Substitutions in a minibinder against proline--tRNA ligase

The target is proline--tRNA ligase.

Target sequence: MAIEEVREYFNKWDMADKILEFDVSSATVELAAQAVGCEPKRIAKTLSFMVDGKAILIVVAGDAKIDNSKYKSQFSTKAKMLTPDEVIDLVGHAVGGVCPFGIKDGVNVYLDESLKRFKTVFPACGSSNSAIELTIDELEKYSNYSSWIDVCKGWE

Starting binder sequence: QSPDEQRLEFMKEEMLEFMEENADDENPEGFKDAEENFEEYVGLMKKFAKELKDKKLKKELENFIKEMQKLMEEVKKLRKEGDFEKIRKLV

A model of the two together, with the target as the first chain:
Amino acid sequence: MAIEEVREYFNKWDMADKILEFDVSSATVELAAQAVGCEPKRIAKTLSFMVDGKAILIVVAGDAKIDNSKYKSQFSTKAKMLTPDEVIDLVGHAVGGVCPFGIKDGVNVYLDESLKRFKTVFPACGSSNSAIELTIDELEKYSNYSSWIDVCKGWE
Amino acid sequence: QSPDEQRLEFMKEEMLEFMEENADDENPEGFKDAEENFEEYVGLMKKFAKELKDKKLKKELENFIKEMQKLMEEVKKLRKEGDFEKIRKLV
């Protein structure tokens, strides 16, 4: 269901054929890295949070973890996870495979500086067994991001 | 994979990611915030466990909740000792 929405989204740029689907789970950074054959740090994981009553997404490198002090400086509030129902209702994907592509209106997408280390990264595409290889420029374009931020630790 | 299985998997992954990101936060205010979020999410997991009709999934989730609560208590003990390296290995 969600991957079909992501395919339709990517068809706008003739990129749907670039979506990788696996016979195995890619639901974790380690599983995704094994499935695509890359270093875990090149996996782009999409984290979701509630900020001022609205959902946001933060795309970060696979080895990066949210730094609560940096997060609070950026958003003026503590990190608050979305529930499964909030992901479905506010972001628009099924649980599992959250990504910034083909999401509902009103969701701000942020890209974390940890991603800039790489020429290409592998975000998920709306399922627990899919990914796509994107350059950083492609990620910027297709995620319709609001800004680059620096809210992670453990990647430097 | 049923909708209930998908929700269970999602909640487990979110909690594990949360613990990995937050257990070793050396800022006491950051950890206080994390502890509040942890308790809220445990509440959500308990509510879901009550709604589950599949007894195998229900028991799996209840066991997971107990494991996460035990992990959080161990993290708190290690934080009082100041042993953040041991915390990172634990989570």

Every structure and outcome described here is a computed prediction, not an experimental measurement.

The first variant is F18I+D25T. Binder Phe18, in helix 1, rests against target Met81, and loop residue Asp25 hydrogen-bonds to target Asn68. Under these substitutions, the interface is predicted to become weaker, so the start remains the running best. Ile18 still reaches Met81, but Thr25 has no lasting partner. The lost hydrogen bond may be responsible, though the smaller side chain at 18 could contribute.

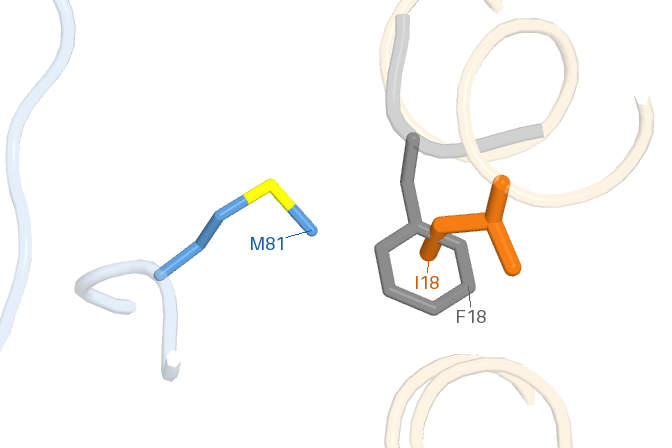
F18I beside target Met81, with the old side chain gray, the new one orange and the target blue. These views use one predicted model apiece and draw its polar contacts as dashes; the discussion ignores those that don't recur across predictions.

In D24S+N37W, the binder gives up loop residue Asp24, salt-bridged to target Lys153, and helix 2 residue Asn37, hydrogen-bonded to the backbone of target Ala79. The pair seems to hurt predicted binding badly and is dropped. No reliable placement on the target emerges, so blaming the loss of these polar partners is only an inference.

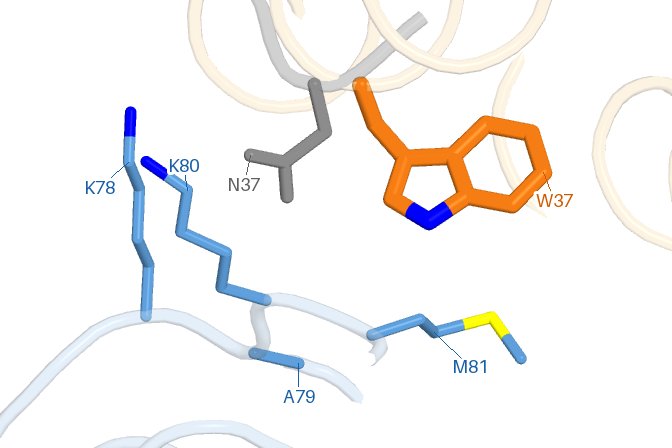
N37W with target Lys78, Ala79, Lys80 and Met81.

G30F+Y41M alters binder helix 2, where Gly30 grazes target Asn68 and Tyr41 lies against target Met81. The predicted consequence is greatly strengthened binding, and this becomes the running best. Phe30 spreads over target Asn68, Ser69 and Lys72, while Met41 makes no consistent contact. The ring plausibly covers surface that glycine leaves bare, although neither substitution is tested alone.

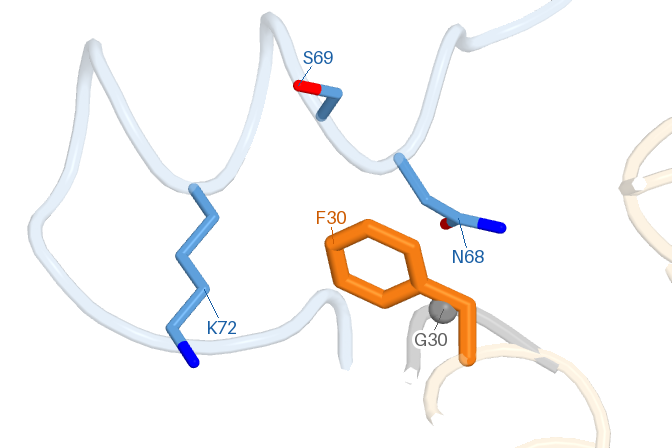
G30F with target Asn68, Ser69 and Lys72.

Next comes M11F+E13L+L16K+N37Q. In binder helix 1, Met11 sits on target Pro84, Glu13 skims target Ala27 and Thr28, and Leu16 has no regular partner. Binder Asn37 now only brushes target Ala79 and Lys80. The interface is expected to become stronger, and all four substitutions are carried forward.

The binder shifts position. Phe11 keeps Pro84, Leu13 meets target Ala27 and Val95, and Lys16 stays unengaged. Gln37 hydrogen-bonds to the Ala79 backbone and leans on Lys80. Leucine probably suits its nonpolar neighbours better than glutamate, and the longer amide may reach the backbone more easily, but the credit cannot be divided.

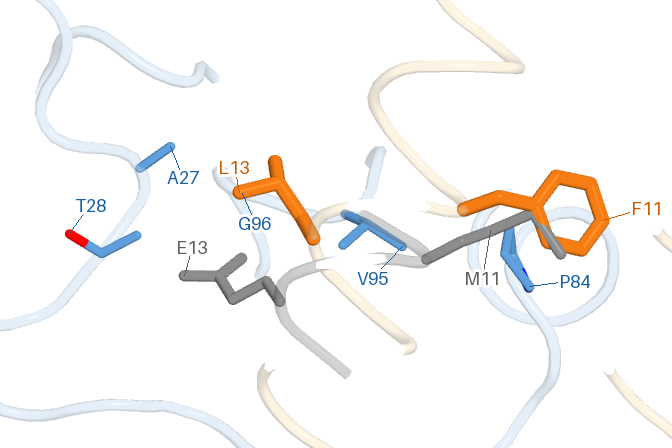
E13L and M11F with target Ala27, Thr28, Pro84 and Val95.

F11D+Q37L replaces the binder's ring on target Pro84 and its amide at target Ala79. This seems to hurt modelled binding severely, and the running best stands. The variant finds no dependable bound arrangement. A charge would be poorly matched to proline's nonpolar ring, and a leucine side chain cannot hydrogen-bond, so either could be at fault.

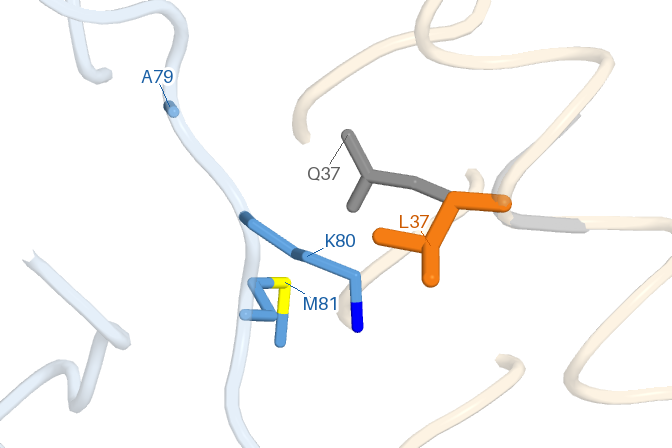
Q37L, laid onto the earlier design's pose, with target Ala79, Lys80 and Met81.

F11L+E14F+M41L+N63D spans three binder helices. Phe11 touches target Pro84, Glu14 touches target Met81, Thr83 and Pro84, and Met41 now reaches the latter two. Asn63, in helix 3, has no stable target contact. The computed consequence is preserved binding, and the variant is not kept. Phe14 extends to target Leu82 and Val95, but Leu11 and Leu41 make only glancing contact, and binder Gln37 loses its bond to Ala79. Gains and losses may cancel.

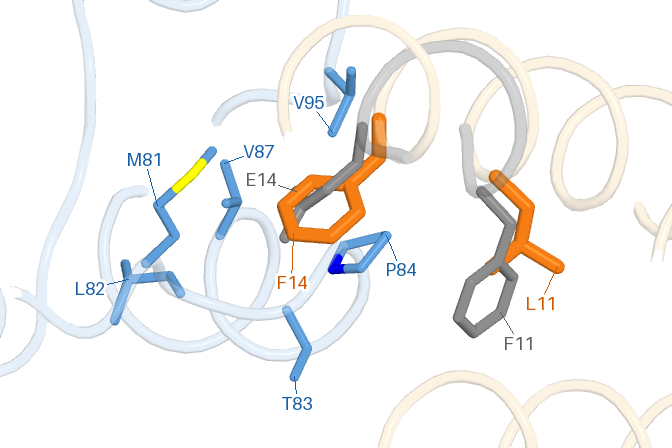
E14F and F11L with target Met81, Leu82, Thr83, Pro84 and Val95.

D25L+E29K changes binder Asp25, bonded to target Asn68, and helix 2 residue Glu29, which just reaches target Lys78. Under this pair, the interface is predicted to become much weaker, so it is discarded. There is no trustworthy complex to inspect. Leucine would forfeit the side-chain hydrogen bond, and the new lysine might repel Lys78.

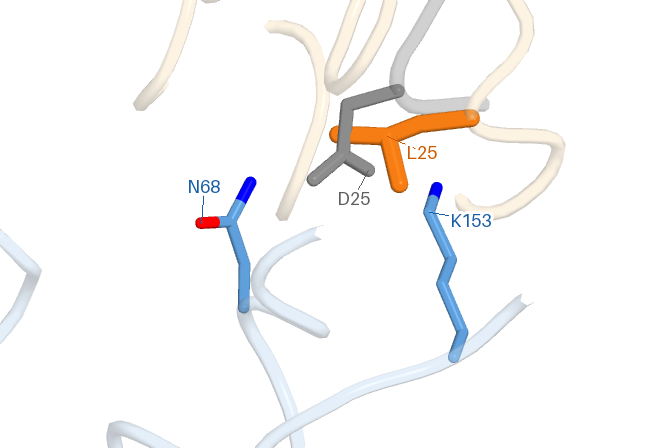
D25L with target Asn68 and Lys153.

F10L+F11L removes two rings from binder helix 1: Phe10 covers target Pro84, Ile88, Ala94 and Val95, and Phe11 shares Pro84. It seems to hurt predicted binding and is set aside. Leu11 retains Pro84, but Leu10 keeps only Ala94 and Val95. Thinner coverage of this hydrophobic patch, with both side chains shrinking at once, is a likely reason.

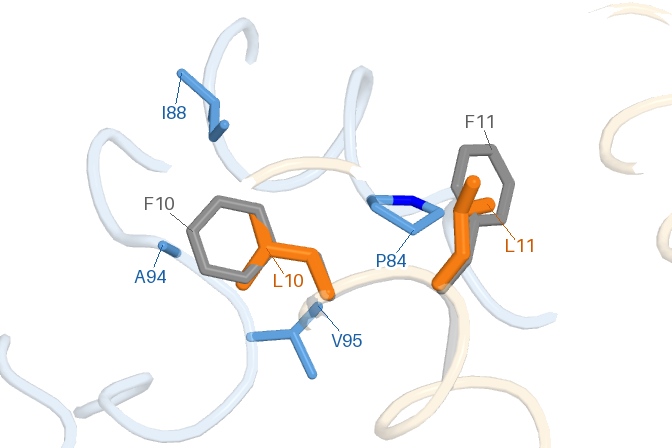
F10L and F11L with target Pro84, Ile88, Ala94 and Val95.

E21I+Q37Y follows. Binder Glu21, in helix 1, forms a salt bridge with target Lys45, lies along Lys65 and bonds to the Ile66 backbone, while binder Gln37 engages target Ala79 and Lys80. The expected consequence is preserved binding, leaving the running best unchanged. Ile21 rests on Ile66, and Tyr37 contacts target Met81 and hydrogen-bonds to the Leu82 backbone. Binder Glu17 takes over Lys45, so replacement contacts appear to compensate.

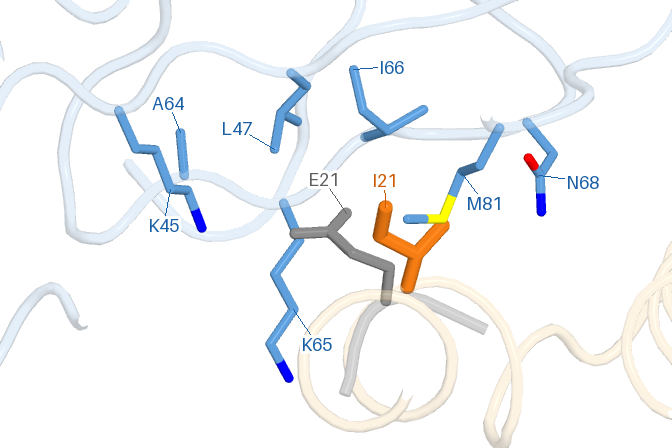
E21I with target Lys45, Leu47, Lys65 and Ile66.

E14V+E20G removes two acids from binder helix 1. Glu14 lies over target Met81, Thr83 and Pro84, while Glu20 makes a backbone hydrogen bond to target Lys65 and sits near the like-charged target Glu30. The modelled interface becomes neither stronger nor weaker, and the pair is not adopted. Val14 keeps only Pro84, and Gly20 retains the bond, which needs no side chain. Relief of repulsion may offset the reduced packing.

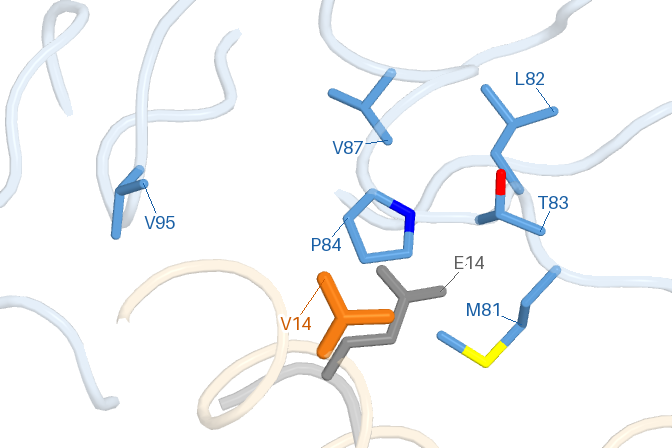
E14V with target Met81, Thr83 and Pro84.

D25T+F30L alters the binder's hydrogen bond to target Asn68 and its ring across target Asn68, Ser69, Lys72 and Lys78. It seems to hurt computed binding greatly and is dropped. No convincing placement emerges. Threonine may be too short to reach Asn68, as the first variant suggests, and leucine offers less surface than phenylalanine.

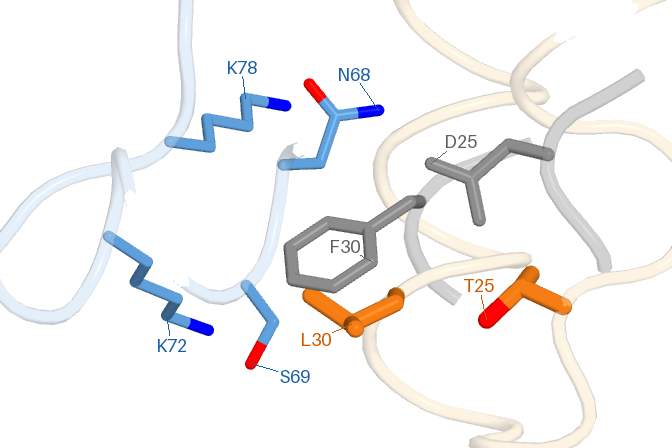
F30L and D25T with target Asn68, Ser69, Lys72 and Lys78.

F10I+E40R changes binder Phe10, on the hydrophobic patch, and helix 2 residue Glu40, paired with target Lys80. The predicted consequence is preserved binding, and the running best stays. Ile10 holds only target Pro84 and Val95. Arg40 forms a salt bridge with target Glu86, and binder Asp33 picks up Lys80, perhaps making up for the missing ring.

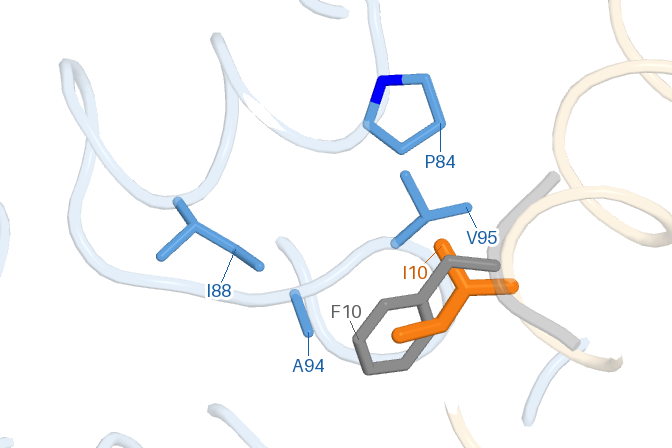
F10I with target Pro84, Ile88, Ala94 and Val95.

F11I+D33E replaces binder Phe11, on target Pro84, and helix 2 residue Asp33, against target Lys78. The interface is expected to become weaker, so neither is kept. Glu33 still meets Lys78, but Ile11 hardly reaches Pro84. Binder Phe30 also loses Lys78, and Gln37 its bond to target Ala79. These small losses may add up.

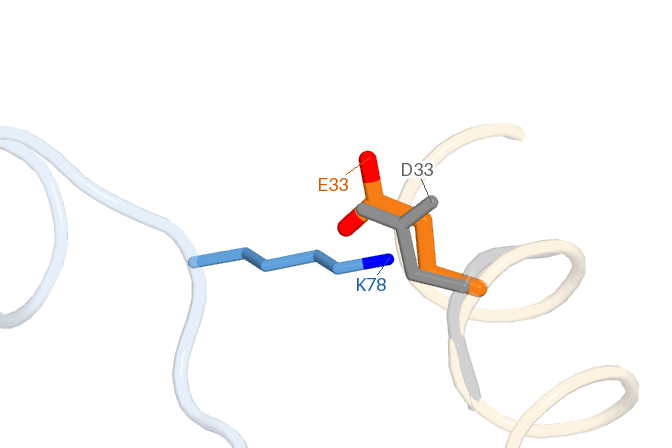
D33E with target Lys78.

F10Y+D25E revisits binder Phe10, on the hydrophobic patch, and Asp25, bonded to target Asn68. It seems to help predicted binding and becomes the running best. Tyr10 covers target Ile88, Ala94 and Val95 but no longer Pro84, and Glu25 maintains the hydrogen bond. The ring and the acid are both conserved, but the contacts do not explain the gain.

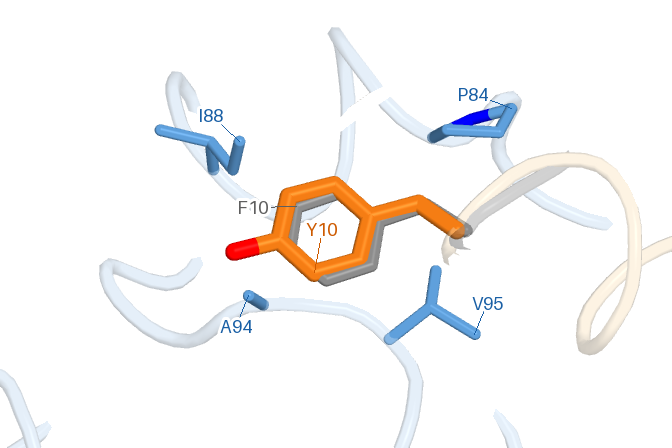
F10Y with target Pro84, Ile88, Ala94 and Val95.

E21W+E29D changes binder Glu21, which engages target Lys45, Lys65 and Ile66, and Glu29, at the fringe of target Lys78. The modelled consequence is preserved binding, and the variant is not carried forward. Trp21 nestles against target Phe49, Ile66 and Met81 and makes a backbone hydrogen bond to Lys153, while Asp29 stays peripheral. Binder Glu17 again takes Lys45, but binder Glu20 and Asp24 let go of Lys65, apparently trading polar contacts evenly for packing.

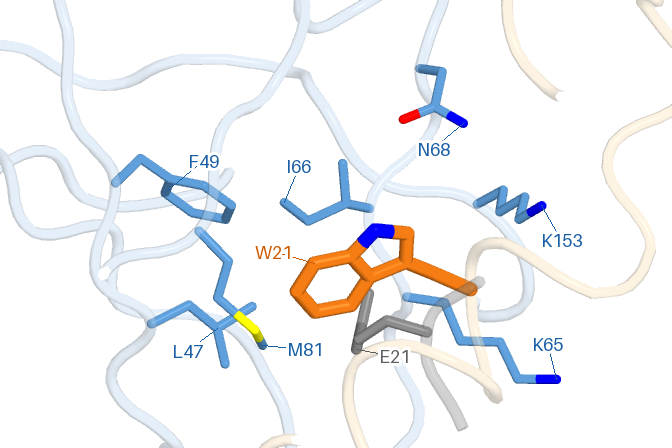
E21W with target Phe49, Lys65, Ile66, Met81 and Lys153.

R7M+F30Y replaces binder Arg7, a helix 1 residue salt-bridged to target Asp85, and Phe30, spanning target Asn68, Ser69, Lys72 and Lys78. The interface is predicted to become much weaker, and the pair is rejected. The binder moves: Met7 lands on target Pro84 and Val95, Tyr30 misses Lys78, and binder Tyr10 loses target Ile88 and Ala94. Either the missing salt bridge or the added hydroxyl could drive this rearrangement.

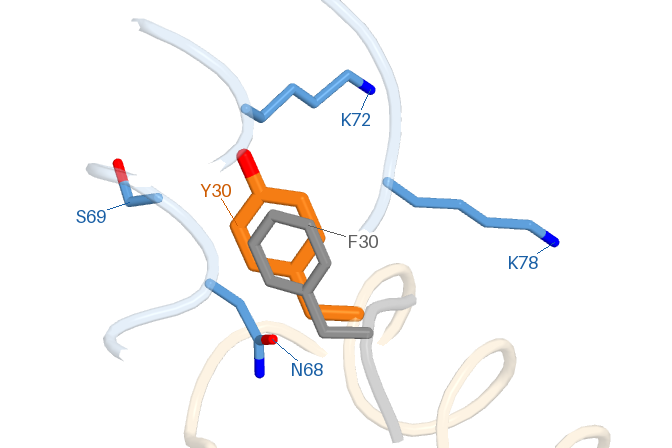
F30Y with target Asn68, Ser69, Lys72 and Lys78.

The best design overall carries F10Y+M11F+E13L+L16K+D25E+G30F+N37Q+Y41M. Its interface is confidently modelled, and it is predicted to bind far better than the start.

Final sequence: QSPDEQRLEYFKLEMKEFMEENADEENPEFFKDAEEQFEEMVGLMKKFAKELKDKKLKKELENFIKEMQKLMEEVKKLRKEGDFEKIRKLV

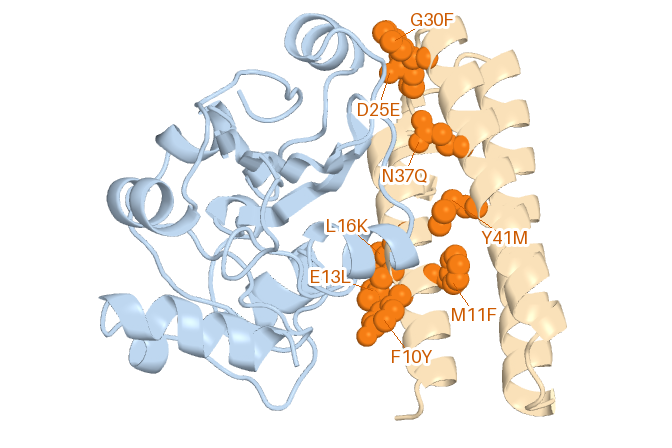
The final complex, with the target pale blue, the binder pale orange and side chains that differ from the start as orange spheres.

Against this target, the predictions favor aromatic rings at binder positions 10 and 11 and leucine at 13, covering the nonpolar surface of target Ala27, Pro84, Ile88, Ala94 and Val95. Around target Asn68, they favor an acidic hydrogen-bond partner at binder position 25 and phenylalanine at 30. Position 37 appears to suit a side chain that can bond to the target backbone, with glutamine retained and tyrosine tolerated. Binder Arg7 complements target Asp85, and acids at 21, 24 and 40 pair with target lysines, though 21 and 40 accept other chemistry when new contacts compensate. Positions 14 and 20 are also permissive.

The predictions disfavor threonine or leucine at binder position 25, aspartate or isoleucine at 11, leucine or tryptophan at 37, shrinking 10 and 11 together, and replacing Phe30 or Arg7. Because every variant combines substitutions, each of these preferences is an inference about a residue in the company of other changes.